# Substitutions in a minibinder against a bacterial 4'-phosphopantetheinyl transferase

The target was a bacterial 4'-phosphopantetheinyl transferase.

Target sequence: MTVLPSGGPPSAGSSSRTALPLLIGPTMPDPGDPAWSAWLTDAERAYAAGRRRAAEHLAARRLAKLAALRALDWPGEPPWSDLAVERPGGGRPVLRLGGGLADWCAGQGLGAPGISLTHAAGHAAALAWLAPGEQR

Starting binder sequence: MSEEELYSAIMRNSEDPNSFVRIRVVKRDGEYFAEVYDENGKLLGIRKYSKRAARRFIKELKMLQQ

In silico complex, binder last:
Amino acid sequence: MTVLPSGGPPSAGSSSRTALPLLIGPTMPDPGDPAWSAWLTDAERAYAAGRRRAAEHLAARRLAKLAALRALDWPGEPPWSDLAVERPGGGRPVLRLGGGLADWCAGQGLGAPGISLTHAAGHAAALAWLAPGEQR
Amino acid sequence: MSEEELYSAIMRNSEDPNSFVRIRVVKRDGEYFAEVYDENGKLLGIRKYSKRAARRFIKELKMLQQ
């Protein structure tokens, strides 16, 4: 008689965490809404405030952080203050990790996820990925 | 032994026109993968998908292309 585990956690089944998370979502209409400060740094908000379609830039950055956390399989509440989207030299956006998130990634042998972001027509999208040797 | 490209897409960086990634969804030896390459063809990321997740990802990529 084969004994199967019982009373344990649910089977993993067909659950798959998206390793290349692509998140697409609408922008919030008000780029001045104070709620943005819960997700984005002052620098990110200042960057968006200087641009046309500010809400699209804000949404793209929030989605990039969420996509990156999903790629990392982060277990818990997003550590928003440990994530920042930057544009070194005014070029391709990159994700910077700080604080406890950076330490957690280092302990897992992970670097900052790659990100790509785009926006158009009141929507934003972000893709995140881990380097090939960092996949779990 | 075989590889079939199911879909390919380009995601351009809206904030830097010289920057993009190329995304490929492939079926390789009965397994499904999504791959991300930079504009120079360097592999940036690769992950294994279930069949259902791969088809959903293709649908999302098609939405992005429009």

Nothing was measured in a laboratory: every structure was predicted, and each effect was judged from the computed interface.

## Design 1: E15K and R47L

E15K and R47L sharply decreased predicted affinity relative to the starting binder, which remained the reference, meaning the best design so far. The binder's loop residue Glu15 had hydrogen-bonded to target Tyr47 and His57 and formed a salt bridge with Arg61. Lysine lost these bonds and put a positive charge near target Arg51, a likely source of repulsion. On the binder's fourth strand, Leu47 kept contact with target Ala19 but lost Gln135.

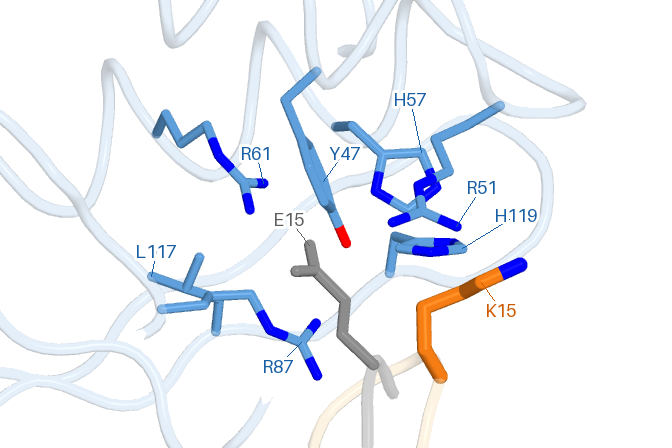
E15K, with the old side chain gray, the new one orange, and target residues including Tyr47, Arg51, His57 and Arg61 blue. These views use one predicted model apiece and draw its polar contacts as dashes; some don't hold up in repeat predictions, and the text doesn't count them.

## Design 2: L44Q, E60Q and M63E

Predicted affinity increased with L44Q, E60Q and M63E, and this design became the reference. In the binder's helix, Glu60 had only grazed the target, whereas Gln60 lay against target Leu22 and hydrogen-bonded to its backbone. An amide can donate a hydrogen bond that a carboxylate cannot, which may have helped, though no substitution was tested alone. Binder Gln44 met target Trp129 as leucine had, and Glu63 brushed target Ile24.

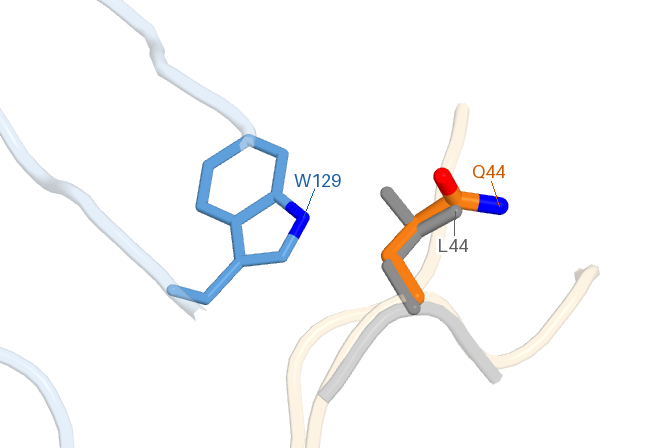
L44Q beside target Trp129.

## Design 3: D16S, E35T and L64G

Combining D16S, E35T and L64G caused a large decrease in predicted affinity. The binder's helical Leu64 had rested on target Leu22. Glycine removed that hydrophobic contact and may also have loosened the helix. Binder positions 16 and 35 had little contact before or after, but Glu15, next to Ser16, lost a salt bridge with target Arg87.

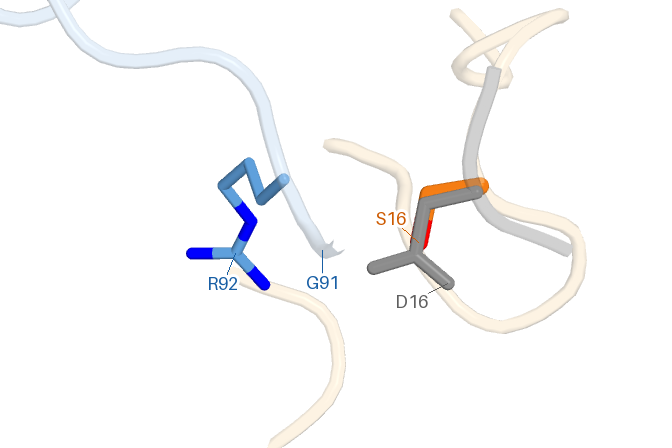
D16S near target Gly91 and Arg92.

## Design 4: N13D and S14G

The loop substitutions N13D and S14G increased predicted affinity, and both were carried forward. Binder Asp13 exchanged asparagine's contact with target Pro93 for a salt bridge with Arg87. Binder Gly14 gave up serine's hydrogen bonds to target Thr118 and His119 but bonded backbone to backbone with Leu117. Glycine's flexibility plausibly let the loop settle in a new way, while the added acid suited the nearby arginine.

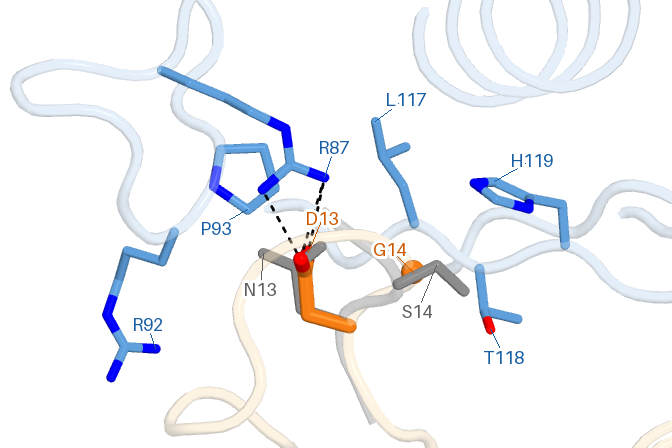
S14G and N13D among target Arg87, Pro93, Leu117, Thr118 and His119.

## Design 5: M11L, S19E and R47I

With M11L, S19E and R47I, predicted affinity decreased. Met11, on the binder's first strand, had spanned target Ser116 to Thr118 and Ala125 to Leu127. Leucine, shorter and branched, reached only Leu127. Binder Ile47 met target Trp129 in place of arginine's partners Ser16, Ala19 and Gln135. A new salt bridge from binder Glu19 to target Arg92 apparently could not offset the losses.

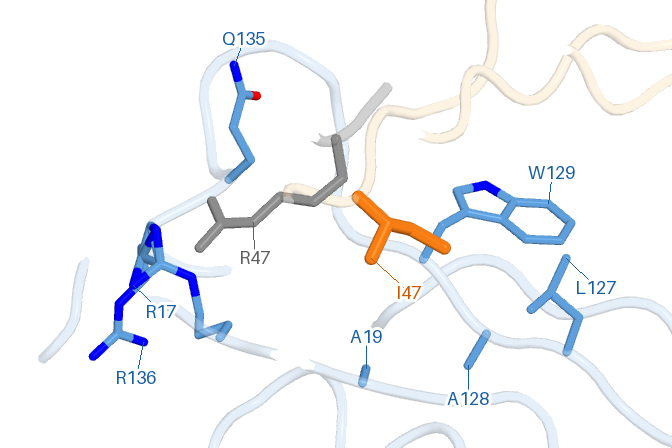
R47I with target Ala19, Trp129 and Gln135.

## Design 6: S19I and Y49K

S19I and Y49K brought an increase in predicted affinity and gave a new reference. In a binder loop, Ser19 had scarcely reached target Arg92, but the larger isoleucine lay against both Gly91 and Arg92. In another loop, binder Lys49 hydrogen-bonded to the target backbone at Ala19, where tyrosine had used Leu20. Binder Met11 also gained target Leu22. The added packing may explain the gain, although either substitution could have been responsible.

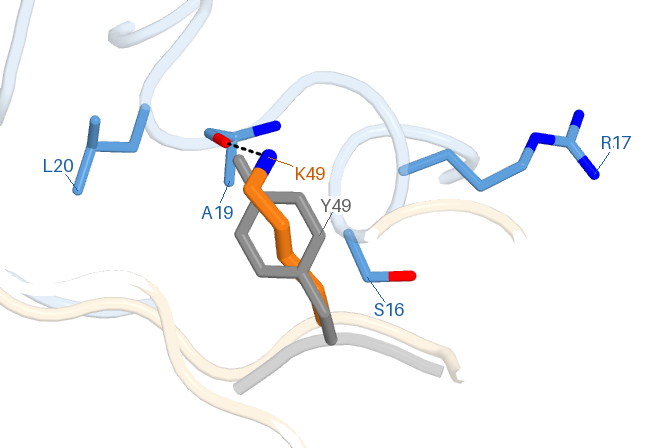
Y49K near target Ser16, Arg17, Ala19 and Leu20.

## Design 7: D13A, E15N and E63F

Predicted affinity decreased after D13A, E15N and E63F. Binder Ala13 could not pair with target Arg87, and Asn15 made no lasting contact where glutamate had engaged target Tyr47, Arg51, His57, Arg61 and Arg87. The backbone bond from binder Gly14 also disappeared. In the helix, binder Phe63 extended from target Ile24 to Ala121 and His123, seemingly too little to make up for neutralizing these loop acids.

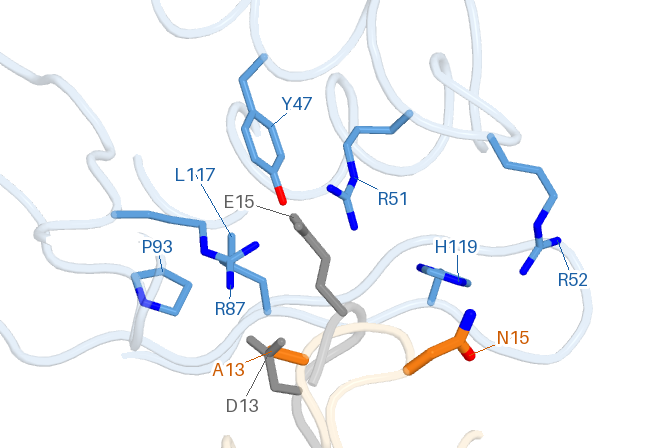
E15N and D13A with target Tyr47, Arg51, Arg87 and Leu117.

## Design 8: L43D and K49A

L43D and K49A left predicted affinity about the same, so the reference was retained. Binder Asp43 largely lost leucine's contact with target Pro132. Binder Ala49 still touched target Ala19, but without lysine's hydrogen bond. Neither loop interaction seemed essential, though new contacts elsewhere, such as binder Val21 with target Trp129, may have compensated.

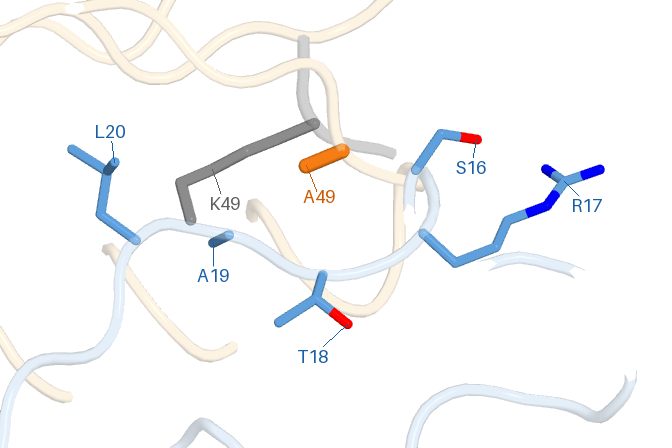
K49A beside target Ser16 through Leu20.

## Design 9: D13G and R47Y

Introducing D13G and R47Y decreased predicted affinity steeply. Binder Gly13 lost the salt bridge to target Arg87, and its neighbors suffered too: Gly14 no longer bonded to target Leu117, nor Glu15 to target Arg61. Consecutive glycines may have left the loop too flexible. Binder Tyr47 gained contact with target Trp129 and a hydrogen bond to the Leu130 backbone without rescuing the design.

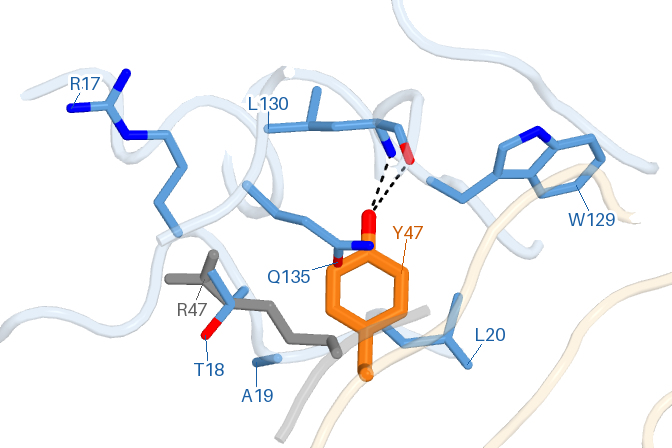
R47Y among target Thr18, Leu20, Trp129, Leu130 and Gln135.

## Design 10: M11T, D38Y and Q44W

Together, M11T, D38Y and Q44W greatly decreased predicted affinity. The binder could no longer be placed reliably on the target, so no new contacts could be interpreted. Threonine was probably too short to replace binder Met11 across the target's strands. The bulky aromatics at binder positions 38 and 44, formerly near target Arg92 and Trp129 respectively, could also have interfered.

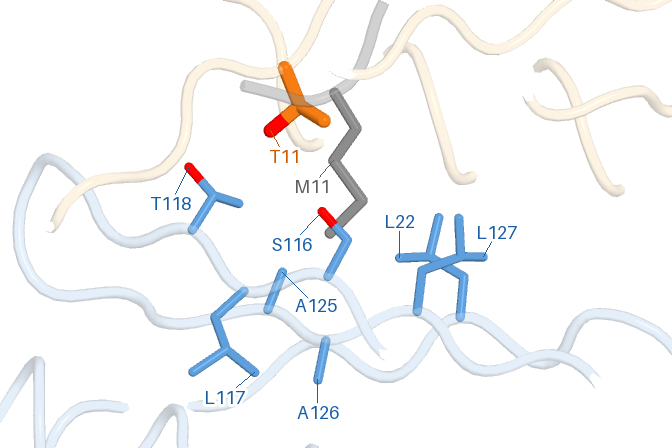
M11T with target Leu22, Ser116 to Thr118 and Ala125 to Leu127.

## Design 11: Q44L and Q60K

Predicted affinity was essentially unchanged by Q44L and Q60K, and neither was kept. Binder Leu44 touched target Trp129 just as glutamine had. Binder Lys60 preserved both the contact with target Leu22 and the hydrogen bond to its backbone. Lysine and glutamine are both long hydrogen bond donors, which may be what position 60 needed.

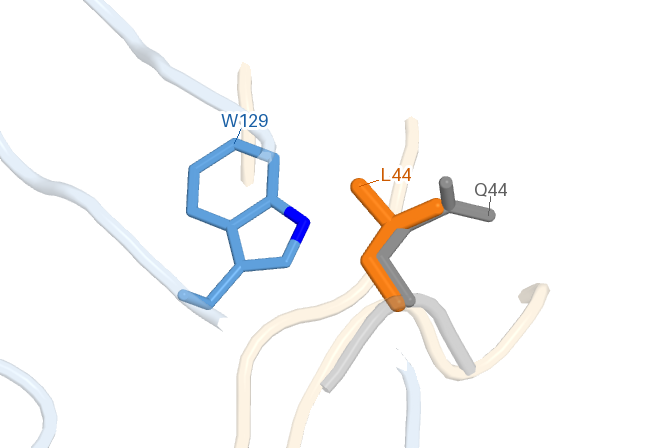
Q44L next to target Trp129.

## Design 12: D13E and I23L

D13E and I23L produced a large decrease in predicted affinity. Binder Glu13 still paired with target Arg87, and Leu23, on the binder's second strand, still met target Leu127. However, binder Gly14 lost its backbone bond to target Leu117, and Glu15 parted from target Tyr47. The extra methylene at position 13 may have displaced the loop, so conserving a charge need not conserve the interactions around it.

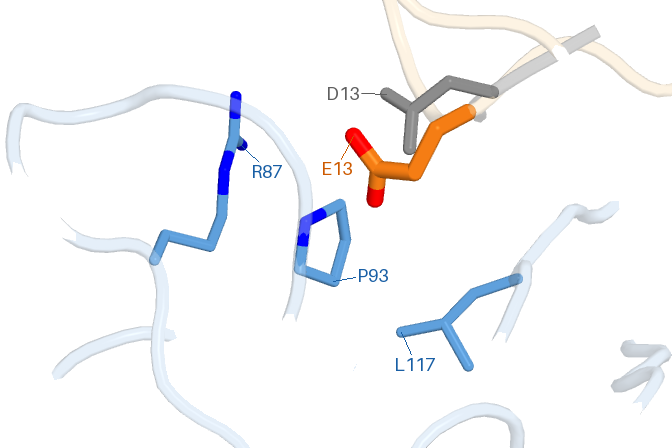
D13E with target Arg87, Pro93 and Leu117.

## Design 13: E15Q and G45R

For E15Q and G45R, the result was a decrease in predicted affinity. Binder Gln15 kept the hydrogen bond to target Tyr47 but lost the one to His57, along with the salt bridges to Arg51, Arg61 and Arg87. Since glutamine closely matches glutamate in shape, the missing charge was a likely cause. Binder Arg45, on the fourth strand, found no stable partner, and its neighbors Leu43 and Ile46 left target Pro132.

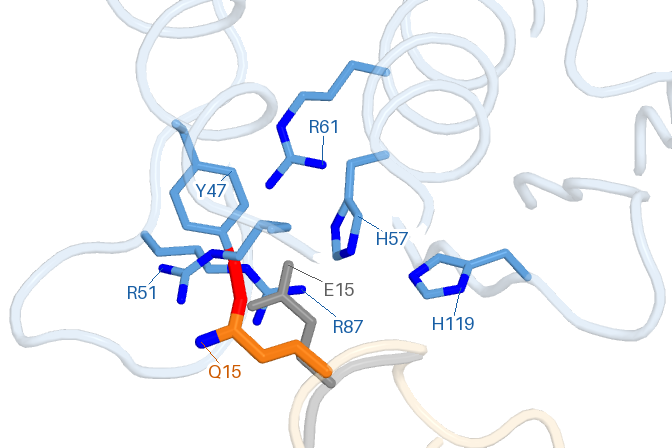
E15Q among target Tyr47, Arg51, His57, Arg61 and Arg87.

## Design 14: M11L and E15L

The pair M11L and E15L decreased predicted affinity. Binder Leu11 again retained only target Leu127 from methionine's broad footprint. Binder Leu15 leaned against target Arg51 and Arg87, but a hydrocarbon side chain could supply neither glutamate's salt bridges nor its hydrogen bonds. Both losses plausibly contributed.

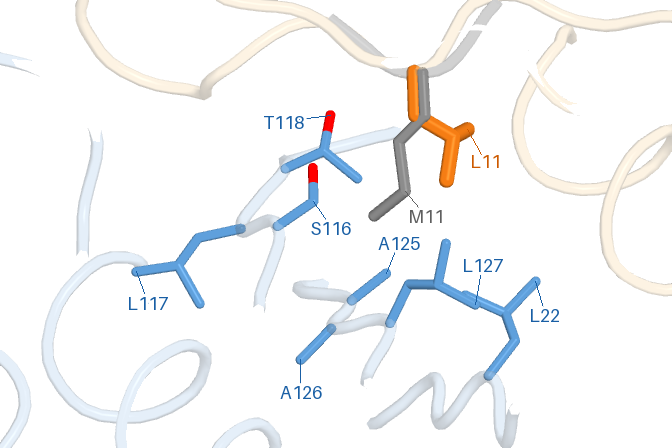
M11L with target Leu22, Ser116 to Thr118 and Ala125 to Leu127.

## Design 15: E15Q and D38A

When E15Q was combined with D38A, predicted affinity decreased sharply. Binder Gln15 once more held target Tyr47 while forfeiting the salt bridges, and binder Leu43 and Ile46 again lost target Pro132. Binder position 38 only skimmed target Arg92 as either aspartate or alanine, so the contacts did not explain why this design fared worse than design 13.

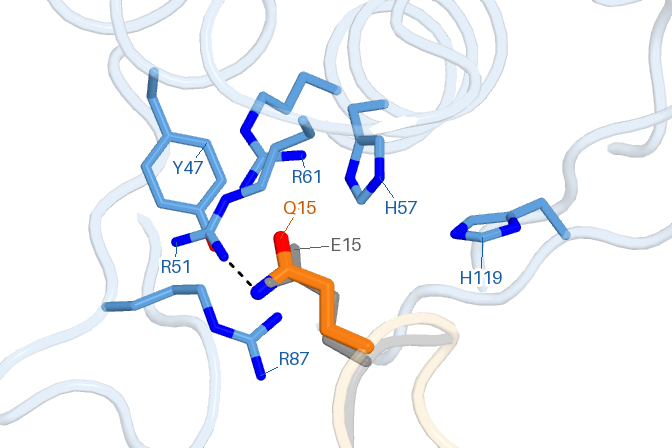
E15Q shown with target Tyr47, Arg51, His57, Arg61, Arg87 and His119.

## Design 16: I46M and R47Q

I46M and R47Q, both on the binder's fourth strand, made little difference to predicted affinity and were not adopted. Met46 lost contact with target Pro132 but kept the hydrogen bond from its own backbone to target Gln135. Binder Gln47 stayed against target Ala19 and Leu20 while losing Gln135. The side-chain contacts with this end of the target therefore appeared dispensable.

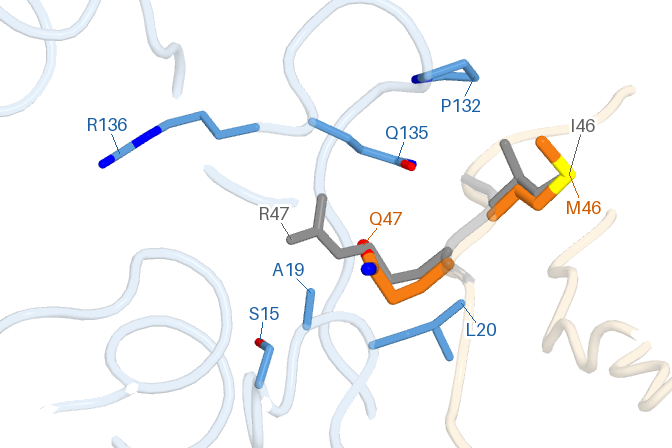
R47Q and I46M near target Ala19, Leu20, Pro132 and Gln135.

## Design 17: A53N and R56K

Predicted affinity held roughly steady with A53N and R56K, and the reference stood. Neither of these binder helix positions made persistent contact with the target before or after, which fitted the neutral result. A hydrogen bond from the backbone of binder Phe20 to target Arg92 disappeared at no evident cost.

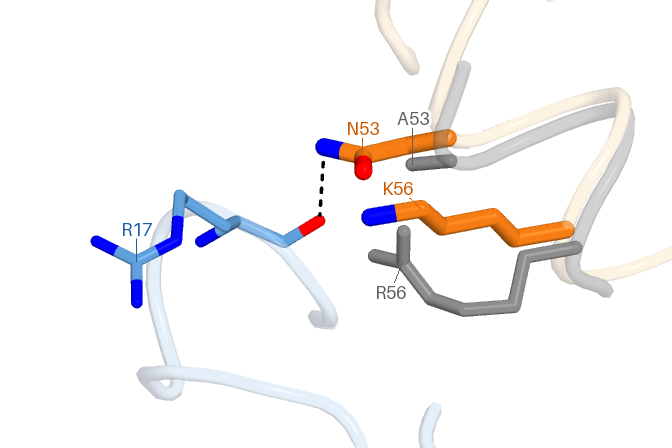
A53N and R56K with target Arg17.

## Design 18: M11I, G45W and Q60L

M11I, G45W and Q60L led to a large decrease in predicted affinity, and the binder shifted on the target. Binder Ile11, branched close to the backbone, kept only target Thr118 among methionine's partners. Binder Leu60 lost the hydrogen bond to target Leu22, while Trp45 reached target Pro9 and Pro10. Replacing glycine with so large a ring may have promoted the shift, but its effect could not be separated from the others.

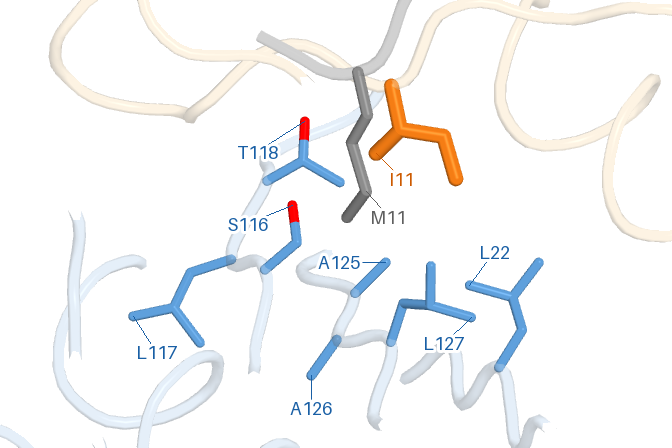
M11I with target Leu22, Ser116 to Thr118 and Ala125 to Leu127.

## The resulting binder

Design 6 was the best overall, with a large increase in predicted affinity over the start and a confidently modelled interface. It carried N13D, S14G, S19I, L44Q, Y49K, E60Q and M63E.

Final binder sequence: MSEEELYSAIMRDGEDPNIFVRIRVVKRDGEYFAEVYDENGKLQGIRKKSKRAARRFIKQLKELQQ

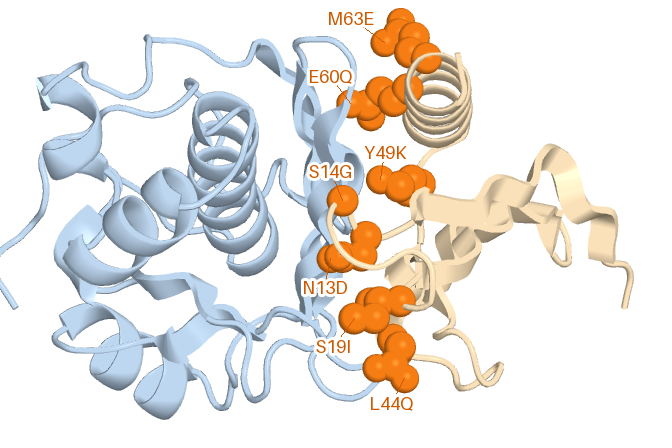
The whole final complex, with the target pale blue, the binder pale orange and side chains that differ from the start as orange spheres.

## What this target wants from a binder

The predictions favored an acidic binder loop of precise shape. Glu15 paired with target Arg51, Arg61 and Arg87 and hydrogen-bonded to Tyr47 and His57. Binder Asp13 also engaged Arg87, and Gly14 bonded to the backbone of target Leu117. Every design that replaced Glu15 or Asp13 fared worse, even with glutamine at 15 or glutamate at 13, although each carried other substitutions too.

Against the target's strands, they favored a long, unbranched methionine at binder position 11, with hydrophobic Ile23, Val36, Phe57, Leu61 and Leu64 covering target Leu20, Leu22, Leu127 and Trp129. The better designs also had a hydrogen bond donor, glutamine or lysine, at binder position 60 for the target's Leu22 backbone, and the best had isoleucine at 19 against target Gly91 and Arg92.

Binder positions 43, 44, 46, 47, 49, 53 and 56 each tolerated at least one substitution. The predictions argued against neutralizing, reversing or lengthening the loop's acids, against branched residues at 11 and, less certainly, against bulk at 45 or glycine at 64. New contacts at the periphery did not make up for disturbing the acidic loop or Met11.